# Designing a nanobody against Psb28: a mutation-by-mutation walkthrough

The target here was the photosystem II reaction center protein Psb28 from Anthocerotibacteraceae, a small protein associated with the assembly of photosystem II. The binder was a nanobody, a single antibody domain that makes its contacts mostly through three loops, CDR1, CDR2 and CDR3. A structure prediction model produced every structure and every binding outcome below; nothing was measured in a lab.

Target sequence: MVATIQFVAGINEEAKDIKIRGFRNSPRKTAIFSFETPRARNTANKIERMRLSDEEGSLDVTDVRAQFLNGEFAGVECVYEMLTEPEFERFMRFMERYAEANGLEFGRQ

Starting nanobody: EVQLVESGGGLVQAGGSLRLSCVASGITFGLENMAWYRQPPGNERDWVATIFEEWFLLADSVKGRFTVSRDNAKNTLYLQMNSLEPEDTATYYCWDDDYEIWGQGTLVTVSS

Modelled complex:
């Protein structure tokens, strides 16, 4: 199964940027996905969650924030908090699969 | 006192390359989570690249052109920037998540 990111079932999205933040002395991690022109934006202004899907199943991100510039819609930001090492490891397996399928520059050194 | 010092910025023509360095000093434990950001003139800081433990991630706007790396023996984070475009003009900042500090920045100007 190809790894995908979707706001609406069946509509694949492509993130503009993905940022990962760690926290000292903590397994907590935060991944921030930014979408400048989501393909689903015209379907309701009701993007309620981002779904990350691969062969292991789906991860739902509900912290979805609409971005506005001068009162005009400018994009969507999704914040995925991972509180445990297993959550982070699962997310990183998704990222490896997604990057391979979509040509994203993500890897190990 | 922990400090991050960026260097390697300058004026370069479009299509050119630069390598930025960020040297950490005054640290008492390892640096695992570091990033590069850039602030174009008159704009907010934008994320460019992250090194997070053994993983790295590049912003879509720089993929294929930039490479991030780290030399742990030298406590130095690098950003190799190739195929530079005028849109890459910005002050580039190093950030460390563990210490929650910024460097002073190094200016990159890409002329057409």
């Amino acid at each position: 199964m190809v790894a995908t990111i979707q706001f609406v079932a069946g509509i694949n999205e492509e993130a503009k940027d993905i940022k990962i933040r760690g926290f000292r002395n903590s397994p907590r991690k935060t991944a921030i996905f930014s979408f400048e022109t989501p393909r689903a934006r015209n379907t309701a202004n009701k993007i309620e969650r981002m779904r990350l899907s691969d062969e292991e199943g789906s991860l739902d991100v509900t912290d979805v924030r609409a971005q506005f510039l001068n009162g005009e819609f400018a994009g969507v930001e999704c914040v995925y908090e991972m509180l445990t090492e297993p959550e982070f490891e699962r997310f990183m397996r998704f990222m490896e699969r997604y990057a391979e399928a979509n040509g994203l520059e993500f890897g190990r050194q | 006192e922990v400090q991050l010092v960026e260097s390697g910025g300058g004026l370069v023509q479009a299509g050119g390359s630069l390598r930025l360095s960020c040297v950490a000093s005054g640290i008492t434990f390892g640096l695992e989570n570091m990033a590069w950001y850039r602030q174009p003139p008159g704009n907010e800081r934008d994320w460019v690249a992250t090194i997070f433990e053994e993983w790295f991630l590049l912003a879509d706007s720089v993929k294929g052109r930039f490479t991030v790396s780290r030399d742990n023996a030298k406590n130095t984070l690098y950003l190799q920037m190739n195929s530079l475009e005028p849109e890459d003009t910005a002050t580039y900042y190093c950030w460390d998540d563990d210490y929650e500090i910024w460097g002073q920045g190094t200016l990159v100007t890409v002329s057409s």

Residues are numbered straight along each chain, not by an antibody scheme.

In its modelled pose, the starting design leaned heavily on CDR2. The binder's F56, L58 and E54 ran along the target strand E105 to R108 and on to Q109, joined by backbone hydrogen bonds. F52, W55 and L57 packed on a greasy patch that included the target's I18, I20, F88, M92 and F106. CDR3 supplied two acids, D97 and E100, which both met the target's R21. In CDR1, F29 lay against R24, and the framework residue W47 rested on D17.

## 1. I51T and W55F

Both mutations were in CDR2. I51 sat at the edge of the interface, only just reaching the target's Q109. W55 did much more, packing on M92, F106 and R108. The variant swapped a greasy residue for a small polar one at 51, and a large aromatic for a smaller one at 55.

I'd call I51T with W55F a loser for binding the target, as predicted, so the starting design stayed the working design. The model did not settle on a reliable pose, so there were no new contacts to read. Phenylalanine is smaller than tryptophan and may have covered less of the patch, but the two mutations can't be separated.

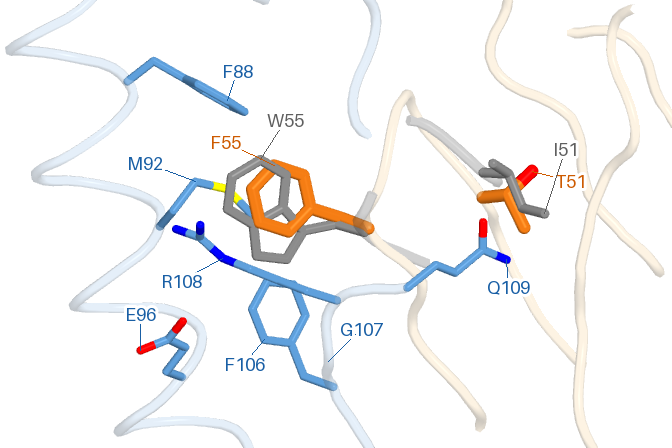
Close-up of W55F and I51T, with the old side chains in gray, the new ones in orange and the target's F88, M92, E96, F106, G107, R108 and Q109 in blue. Dashes in these pictures mark polar contacts in a single prediction; the discussion ignores those that don't recur across predictions.

## 2. I51K and D98V

This variant returned to position 51, this time with a lysine, and changed D98 in CDR3 to valine. In the working design I51 made only slight contact with Q109, and D98 only slight contact with R24.

Computed for I51K with D98V: unaltered binding to the target. The working design was kept. K51 gained a hydrogen bond with Q109, while V98 had no lasting contact. Elsewhere, the binder's L31 moved onto G22, N33 onto K19, and Y37 formed a hydrogen bond with D17, but F29 let go of R24. My guess is that these small gains and losses roughly cancelled.

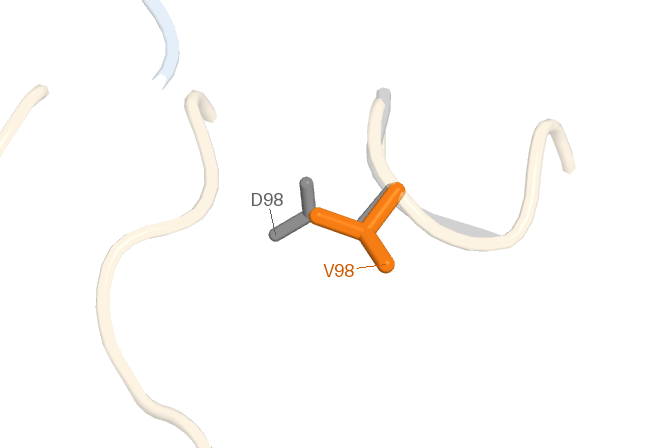
Close-up of D98V, with the old binder laid onto the new pose and no target residue close enough to be drawn.

## 3. F56Y and L58N

Next came two CDR2 residues on the target's E105 to Q109 stretch. F56 packed along all five of those residues and shared a backbone hydrogen bond with G107. L58 packed on E105 and was tied to it backbone to backbone.

According to the prediction, F56Y with L58N makes the binder no better or worse at holding the target, so neither mutation was carried forward. Y56 kept every contact F56 had made. N58 kept its backbone bond and added a hydrogen bond to E105, and Y37 again bonded to D17. Tyrosine is still a large aromatic, which probably explains why it could stand in for phenylalanine.

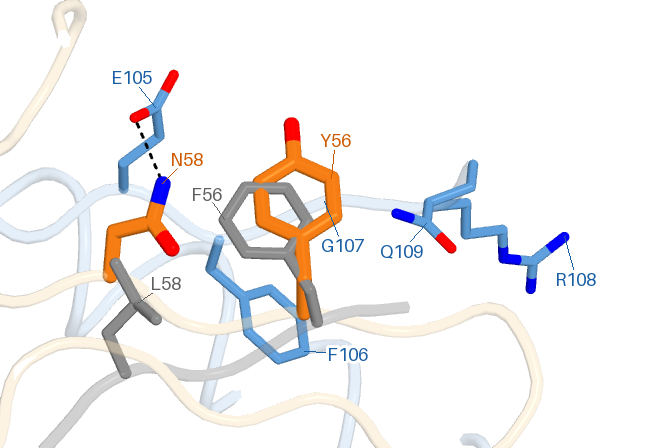
Close-up of F56Y and L58N beside the target's E105, F106, G107, R108 and Q109.

## 4. L57F and D98G

L57, in CDR2, packed on the target's I18, L104 and F106. D98, in CDR3, was still only grazing R24. The variant put a bulkier phenylalanine at 57 and removed the side chain at 98.

Following L57F and D98G, this binder is predicted to bind the target more weakly, and the working design stood. The model gave no trustworthy pose, so the contacts can't explain the result. One possibility is that the larger ring fitted poorly where leucine had been, though D98G may have contributed.

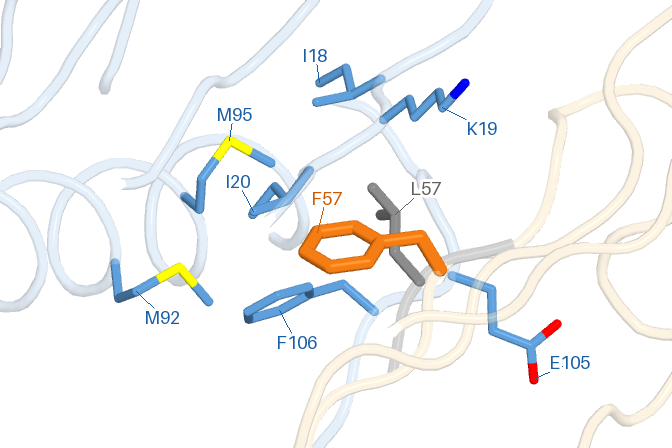
Close-up of L57F near the target's I18, K19, I20, M92, M95, E105 and F106.

## 5. F56L and D97W

F56 still covered E105 through Q109. D97, in CDR3, packed on R21 and hydrogen-bonded to the backbone of G22. This variant traded the aromatic at 56 for leucine, and the small acid at 97 for a large tryptophan.

The way I see it, F56L with D97W is a heavy predicted loss for binding. It was dropped. Again no dependable pose came back. Leucine lacks the flat ring that lay along the strand, and tryptophan is far bulkier than aspartate; either could have hurt, and this variant doesn't say which.

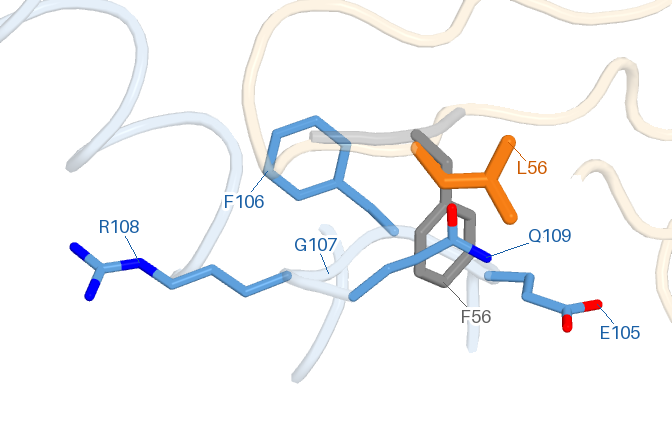
Close-up of F56L against the target's E105, F106, G107, R108 and Q109.

## 6. N33S and D98E

N33, in CDR1, made slight contact with the target's G22 and F23, and D98 in CDR3 did the same with R24. The variant shortened the first to serine and lengthened the second to glutamate, keeping its negative charge.

I'd call N33S with D98E a big winner for binding the target, at least by prediction, and it became the working design. S33 now packed on I20 and bonded to its backbone through both its own backbone and its side chain. E98 came near R21, and Y37 bonded to D17, while F29 lost R24. Serine is small and polar, which probably let it sit close against the strand. The credit still belongs to the pair.

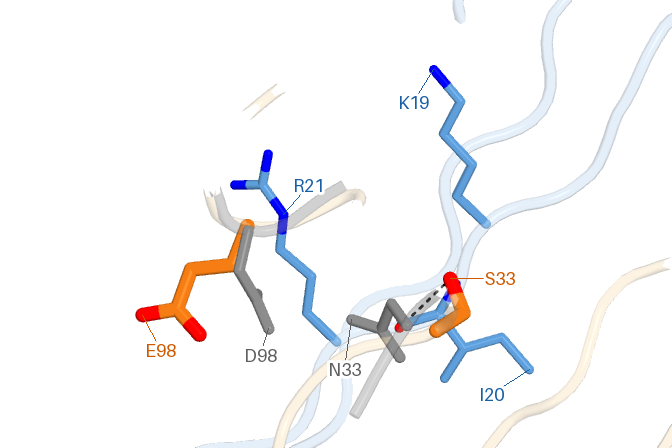
Close-up of N33S and D98E, with the old binder laid onto the new pose, beside the target's K19, I20 and R21.

## 7. F56W and L57I

In the new working design, F56 held its place along E105 to Q109, and L57 packed on L104 and F106. Here F56 became the larger tryptophan, and L57 became isoleucine, which is the same size but branched differently.

Computed for F56W with L57I: weaker binding to the target. Neither was kept. The contacts barely account for it: W56 lost only Q109 and kept its backbone bond with G107, and I57 touched the same residues as before. A slightly poorer fit of the new shapes is possible, but that is a guess.

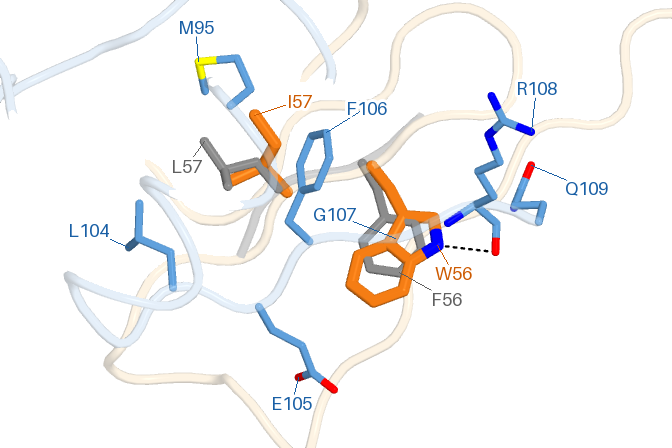
Close-up of F56W and L57I near the target's M95, L104, E105, F106, G107, R108 and Q109.

## 8. S33Y and F56N

S33 was bonded to the backbone of I20 and packed on it, and F56 covered the E105 to Q109 stretch. The variant put a large tyrosine at 33 and a small polar asparagine at 56.

According to the prediction, S33Y with F56N makes the binder much worse at holding the target, so the working design was unchanged. There was no reliable pose to inspect. Tyrosine is probably too big for the close spot serine occupied, and asparagine offers no aromatic surface; the two effects are tangled together.

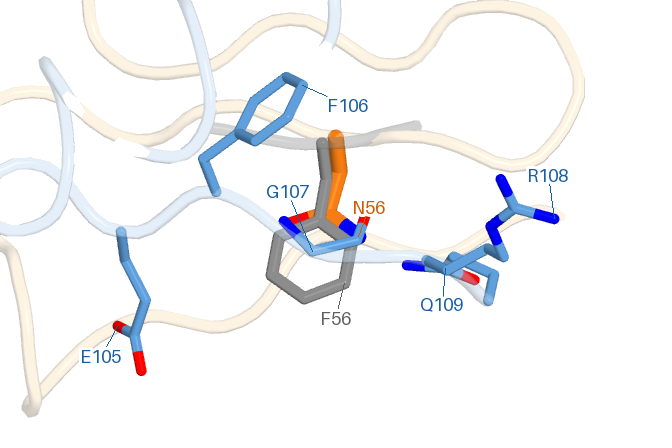
Close-up of F56N against the target's E105, F106, G107, R108 and Q109.

## 9. S33L and L57W

The same serine was mutated again, now to a greasy leucine, together with L57, which packed on L104 and F106 and here became tryptophan.

Following S33L and L57W, this binder is predicted to bind the target much more weakly. The variant was discarded. L33 packed on K19 and I20 but lost both hydrogen bonds to I20. W57 reached I20, F106 and the backbone of I18, yet gave up L104. Its neighbor F56 came off E105 and F106, and Y37 lost D17. A new salt bridge from the binder's E53 to K29 evidently did not compensate. Leucine can't replace serine's side-chain hydrogen bond, and tryptophan's bulk may have disturbed F56.

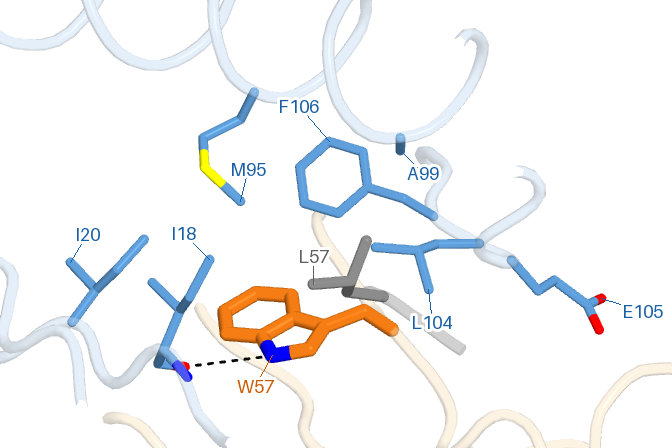
Close-up of L57W near the target's I18, I20, M95, A99, L104, E105 and F106.

## 10. L31N and F52Y

L31, in CDR1, packed on R24 and shared a backbone hydrogen bond with G22. F52, in CDR2, packed on I20, R21, G22, K29 and F88. Both mutations introduced polarity.

The way I see it, L31N with F52Y is a predicted loss for binding, and the working design carried on. N31 lost the G22 bond and most of its hold on R24. Y52 gained a hydrogen bond to K29 but dropped I20 and R21. S33 shifted its bonds from I20 to G22, Y37 lost D17, and L57 lost L104. Swapping greasy surface for polar groups probably cost more packing than the new bond returned.

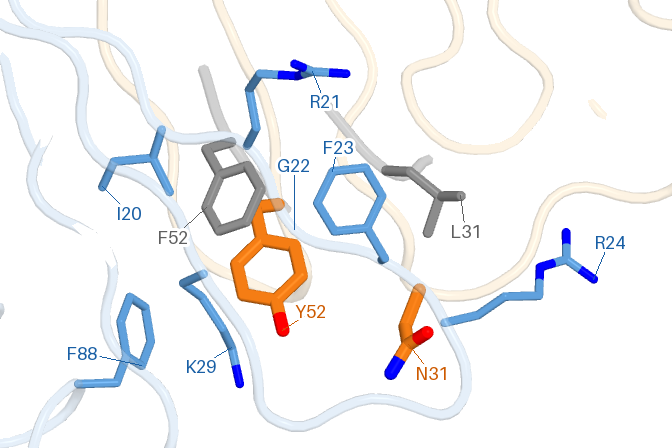
Close-up of F52Y and L31N beside the target's I20, R21, G22, F23, R24, K29 and F88.

## 11. E32D and W55Y

E32, in CDR1, came only marginally close to I20 and R21. W55, in CDR2, packed on F88, M92, F106 and R108. The variant shortened the acid and exchanged one aromatic for another that carries a hydroxyl.

I'd call E32D with W55Y a winner for binding the target, on the model's word, and both mutations were carried forward. D32 formed a salt bridge with R21. Y55 kept all of W55's packing and added a hydrogen bond to R108. E53 also paired with K29, although E54 lost its salt bridge with R108. Tyrosine probably suits this spot because it is both aromatic and able to hydrogen-bond, but the share due to each mutation is unknown.

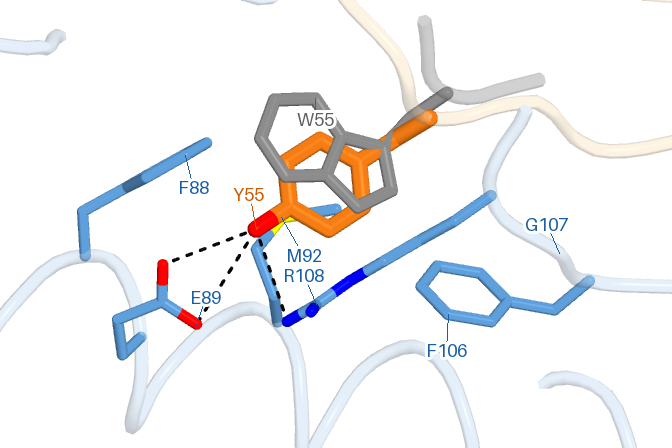
Close-up of W55Y near the target's F88, E89, M92, F106, G107 and R108.

## 12. L31F and D32E

L31 packed on G22, F23 and R24 and held its backbone bond with G22, while D32 had its salt bridge with R21. This variant enlarged the first and put the original glutamate back at 32.

Computed for L31F with D32E: weaker binding to the target. The working design was retained. F31 kept the G22 bond but lost F23. E32 lost the salt bridge with R21 and only skimmed I20 and R21, and E53 released K29. The lost charge pairs are the likeliest reason, though L31F can't be cleared.

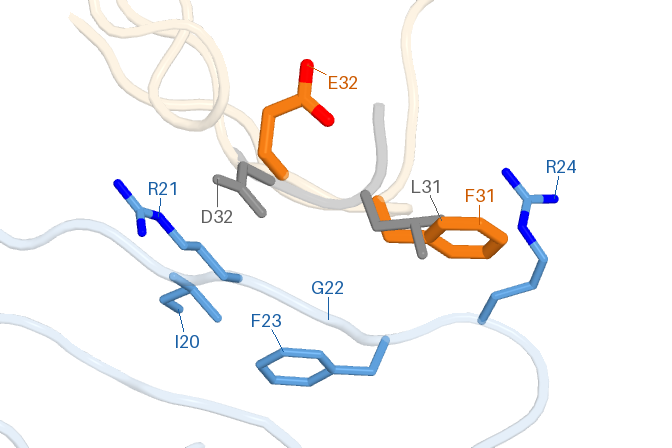
Close-up of L31F and D32E beside the target's I20, R21, G22, F23 and R24.

## 13. E54T and L57G

E54, in CDR2, packed on R108 and shared a backbone bond with Q109. L57 packed on L104 and F106. One mutation removed a negative charge, and the other removed a whole side chain.

According to the prediction, E54T with L57G makes the binder far worse at holding the target, and it went no further. T54 kept the backbone bond but lost R108, and G57 was left just brushing E105. Glycine has no side chain with which to fill the greasy patch, and threonine has no charge to offer an arginine. Both losses probably mattered.

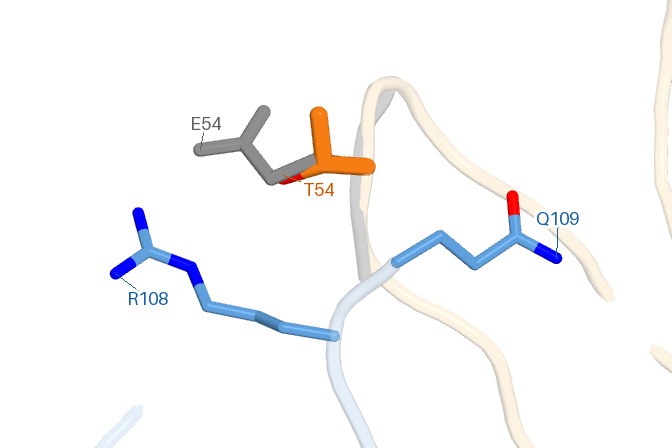
Close-up of E54T beside the target's R108 and Q109.

## 14. F52V and L58H

F52 still spread over I20, R21, G22, K29 and F88, and L58 still packed on E105 with its backbone bond. The variant shrank the first to valine and made the second a histidine.

Following F52V and L58H, this binder is predicted to bind the target much more weakly, so it was set aside. V52 lost R21 and G22, whereas H58 kept its old contacts and gained a hydrogen bond to E105. The whole pose shifted: L31 lost G22 and F23, while D32 paired with R24 and T28 bonded to R24 through its backbone. Valine is much smaller than phenylalanine and probably left the patch underfilled.

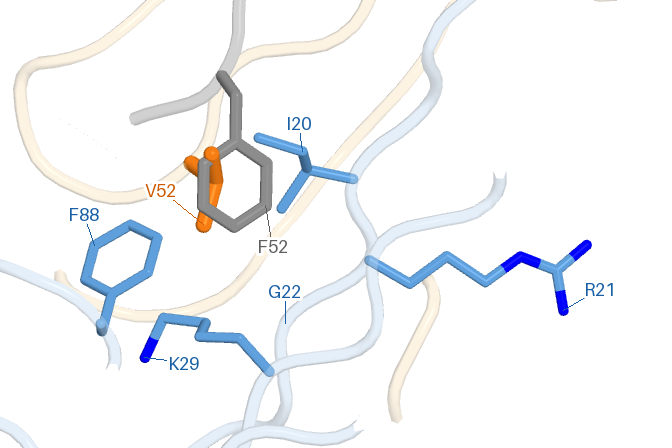
Close-up of F52V near the target's I20, R21, G22, K29 and F88.

## 15. L57V and E100Y

L57 packed on L104 and F106, and E100, in CDR3, formed a salt bridge with K19. The variant trimmed the leucine to valine and replaced the acid with an uncharged aromatic.

The way I see it, L57V with E100Y is a predicted loss for binding. The working design remained as it was. V57 held L104 but lost F106. Y100 packed on and hydrogen-bonded to R21 in place of the K19 salt bridge, and Y55 lost its bond to R108. Valine's shorter side chain probably reached less of the patch, with the lost charge pair a second suspect.

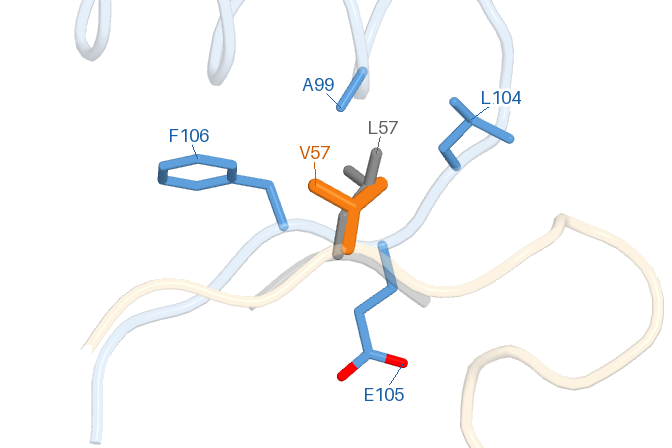
Close-up of L57V near the target's A99, L104, E105 and F106.

## 16. T28G and D97I

T28, in CDR1, had no lasting contact with the target. D97, in CDR3, packed on K19 but now sat close to D17, which carries the same negative charge. The mutations were to glycine and isoleucine.

I'd call T28G with D97I a winner for binding the target, again as a prediction, and it became the working design. G28 still touched nothing. I97 packed on K19 and R21, S33 packed on R21, W47 on D17, and Y37 bonded to K19. In exchange, L31 lost its backbone bond with G22, and D32 its salt bridge with R21. Removing a negative charge from beside D17 is the likeliest benefit. D97W had also removed it, but with a much bulkier residue, alongside F56L and in a different pose.

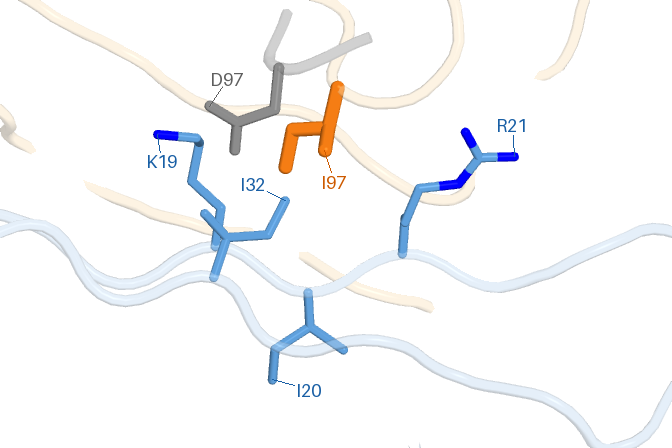
Close-up of D97I beside the target's K19, I20, R21 and I32.

## The final design

That was the last variant, and its sequence was the overall best, predicted to bind far better than the starting design. It carried T28G, E32D, N33S, W55Y, D97I and D98E.

Final nanobody: EVQLVESGGGLVQAGGSLRLSCVASGIGFGLDSMAWYRQPPGNERDWVATIFEEYFLLADSVKGRFTVSRDNAKNTLYLQMNSLEPEDTATYYCWDIEYEIWGQGTLVTVSS

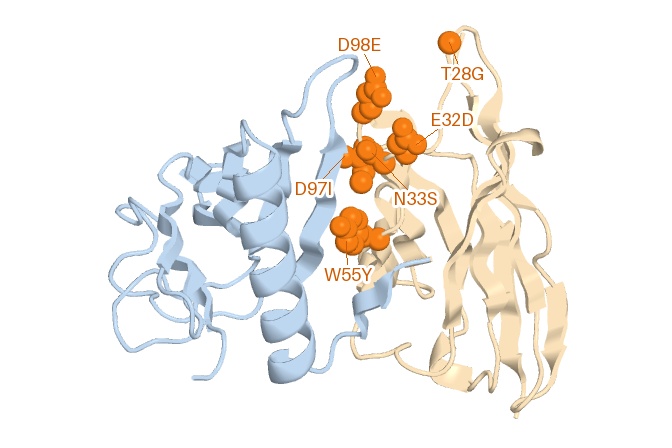
The whole final complex, with the target in pale blue, the binder in pale orange and the side chains that differ from the start as orange spheres.

## What this target wants from a binder

The predictions favor a CDR2 that lies along the target's E105 to Q109 stretch and fills the neighboring greasy patch. Position 57 gave the most consistent signal: phenylalanine, isoleucine, tryptophan, glycine and valine all appeared in weaker variants, so leucine looks best, though each had a partner mutation. Position 56 favors a large aromatic. Tyrosine matched phenylalanine, while tryptophan, leucine and asparagine came with losses. Position 52 seems to want phenylalanine's greasy bulk, and position 55 a tyrosine that can pack on F88, M92 and F106 while bonding to R108. Position 58 is more forgiving, since asparagine there cost nothing and the backbone bond to E105 survived each change the model could place.

In CDR1, position 33 favors a small serine against the target's I20 and R21 strand; tyrosine and leucine both came with large losses.

Charge is the other theme. The target shows K19, R21, R24, K29 and R108, so acids on the binder are useful near them, as with E54 beside R108 and E98 beside R21. But D17 is close by, and at position 97 a medium-sized greasy residue looks better than an acid. The things to avoid are gaps or excess bulk at 57, lost aromatic surface at 52 and 56, large residues at 33, and negative charge next to D17. Since the mutations were always tested in pairs, single changes would be the best way to check any of these lessons.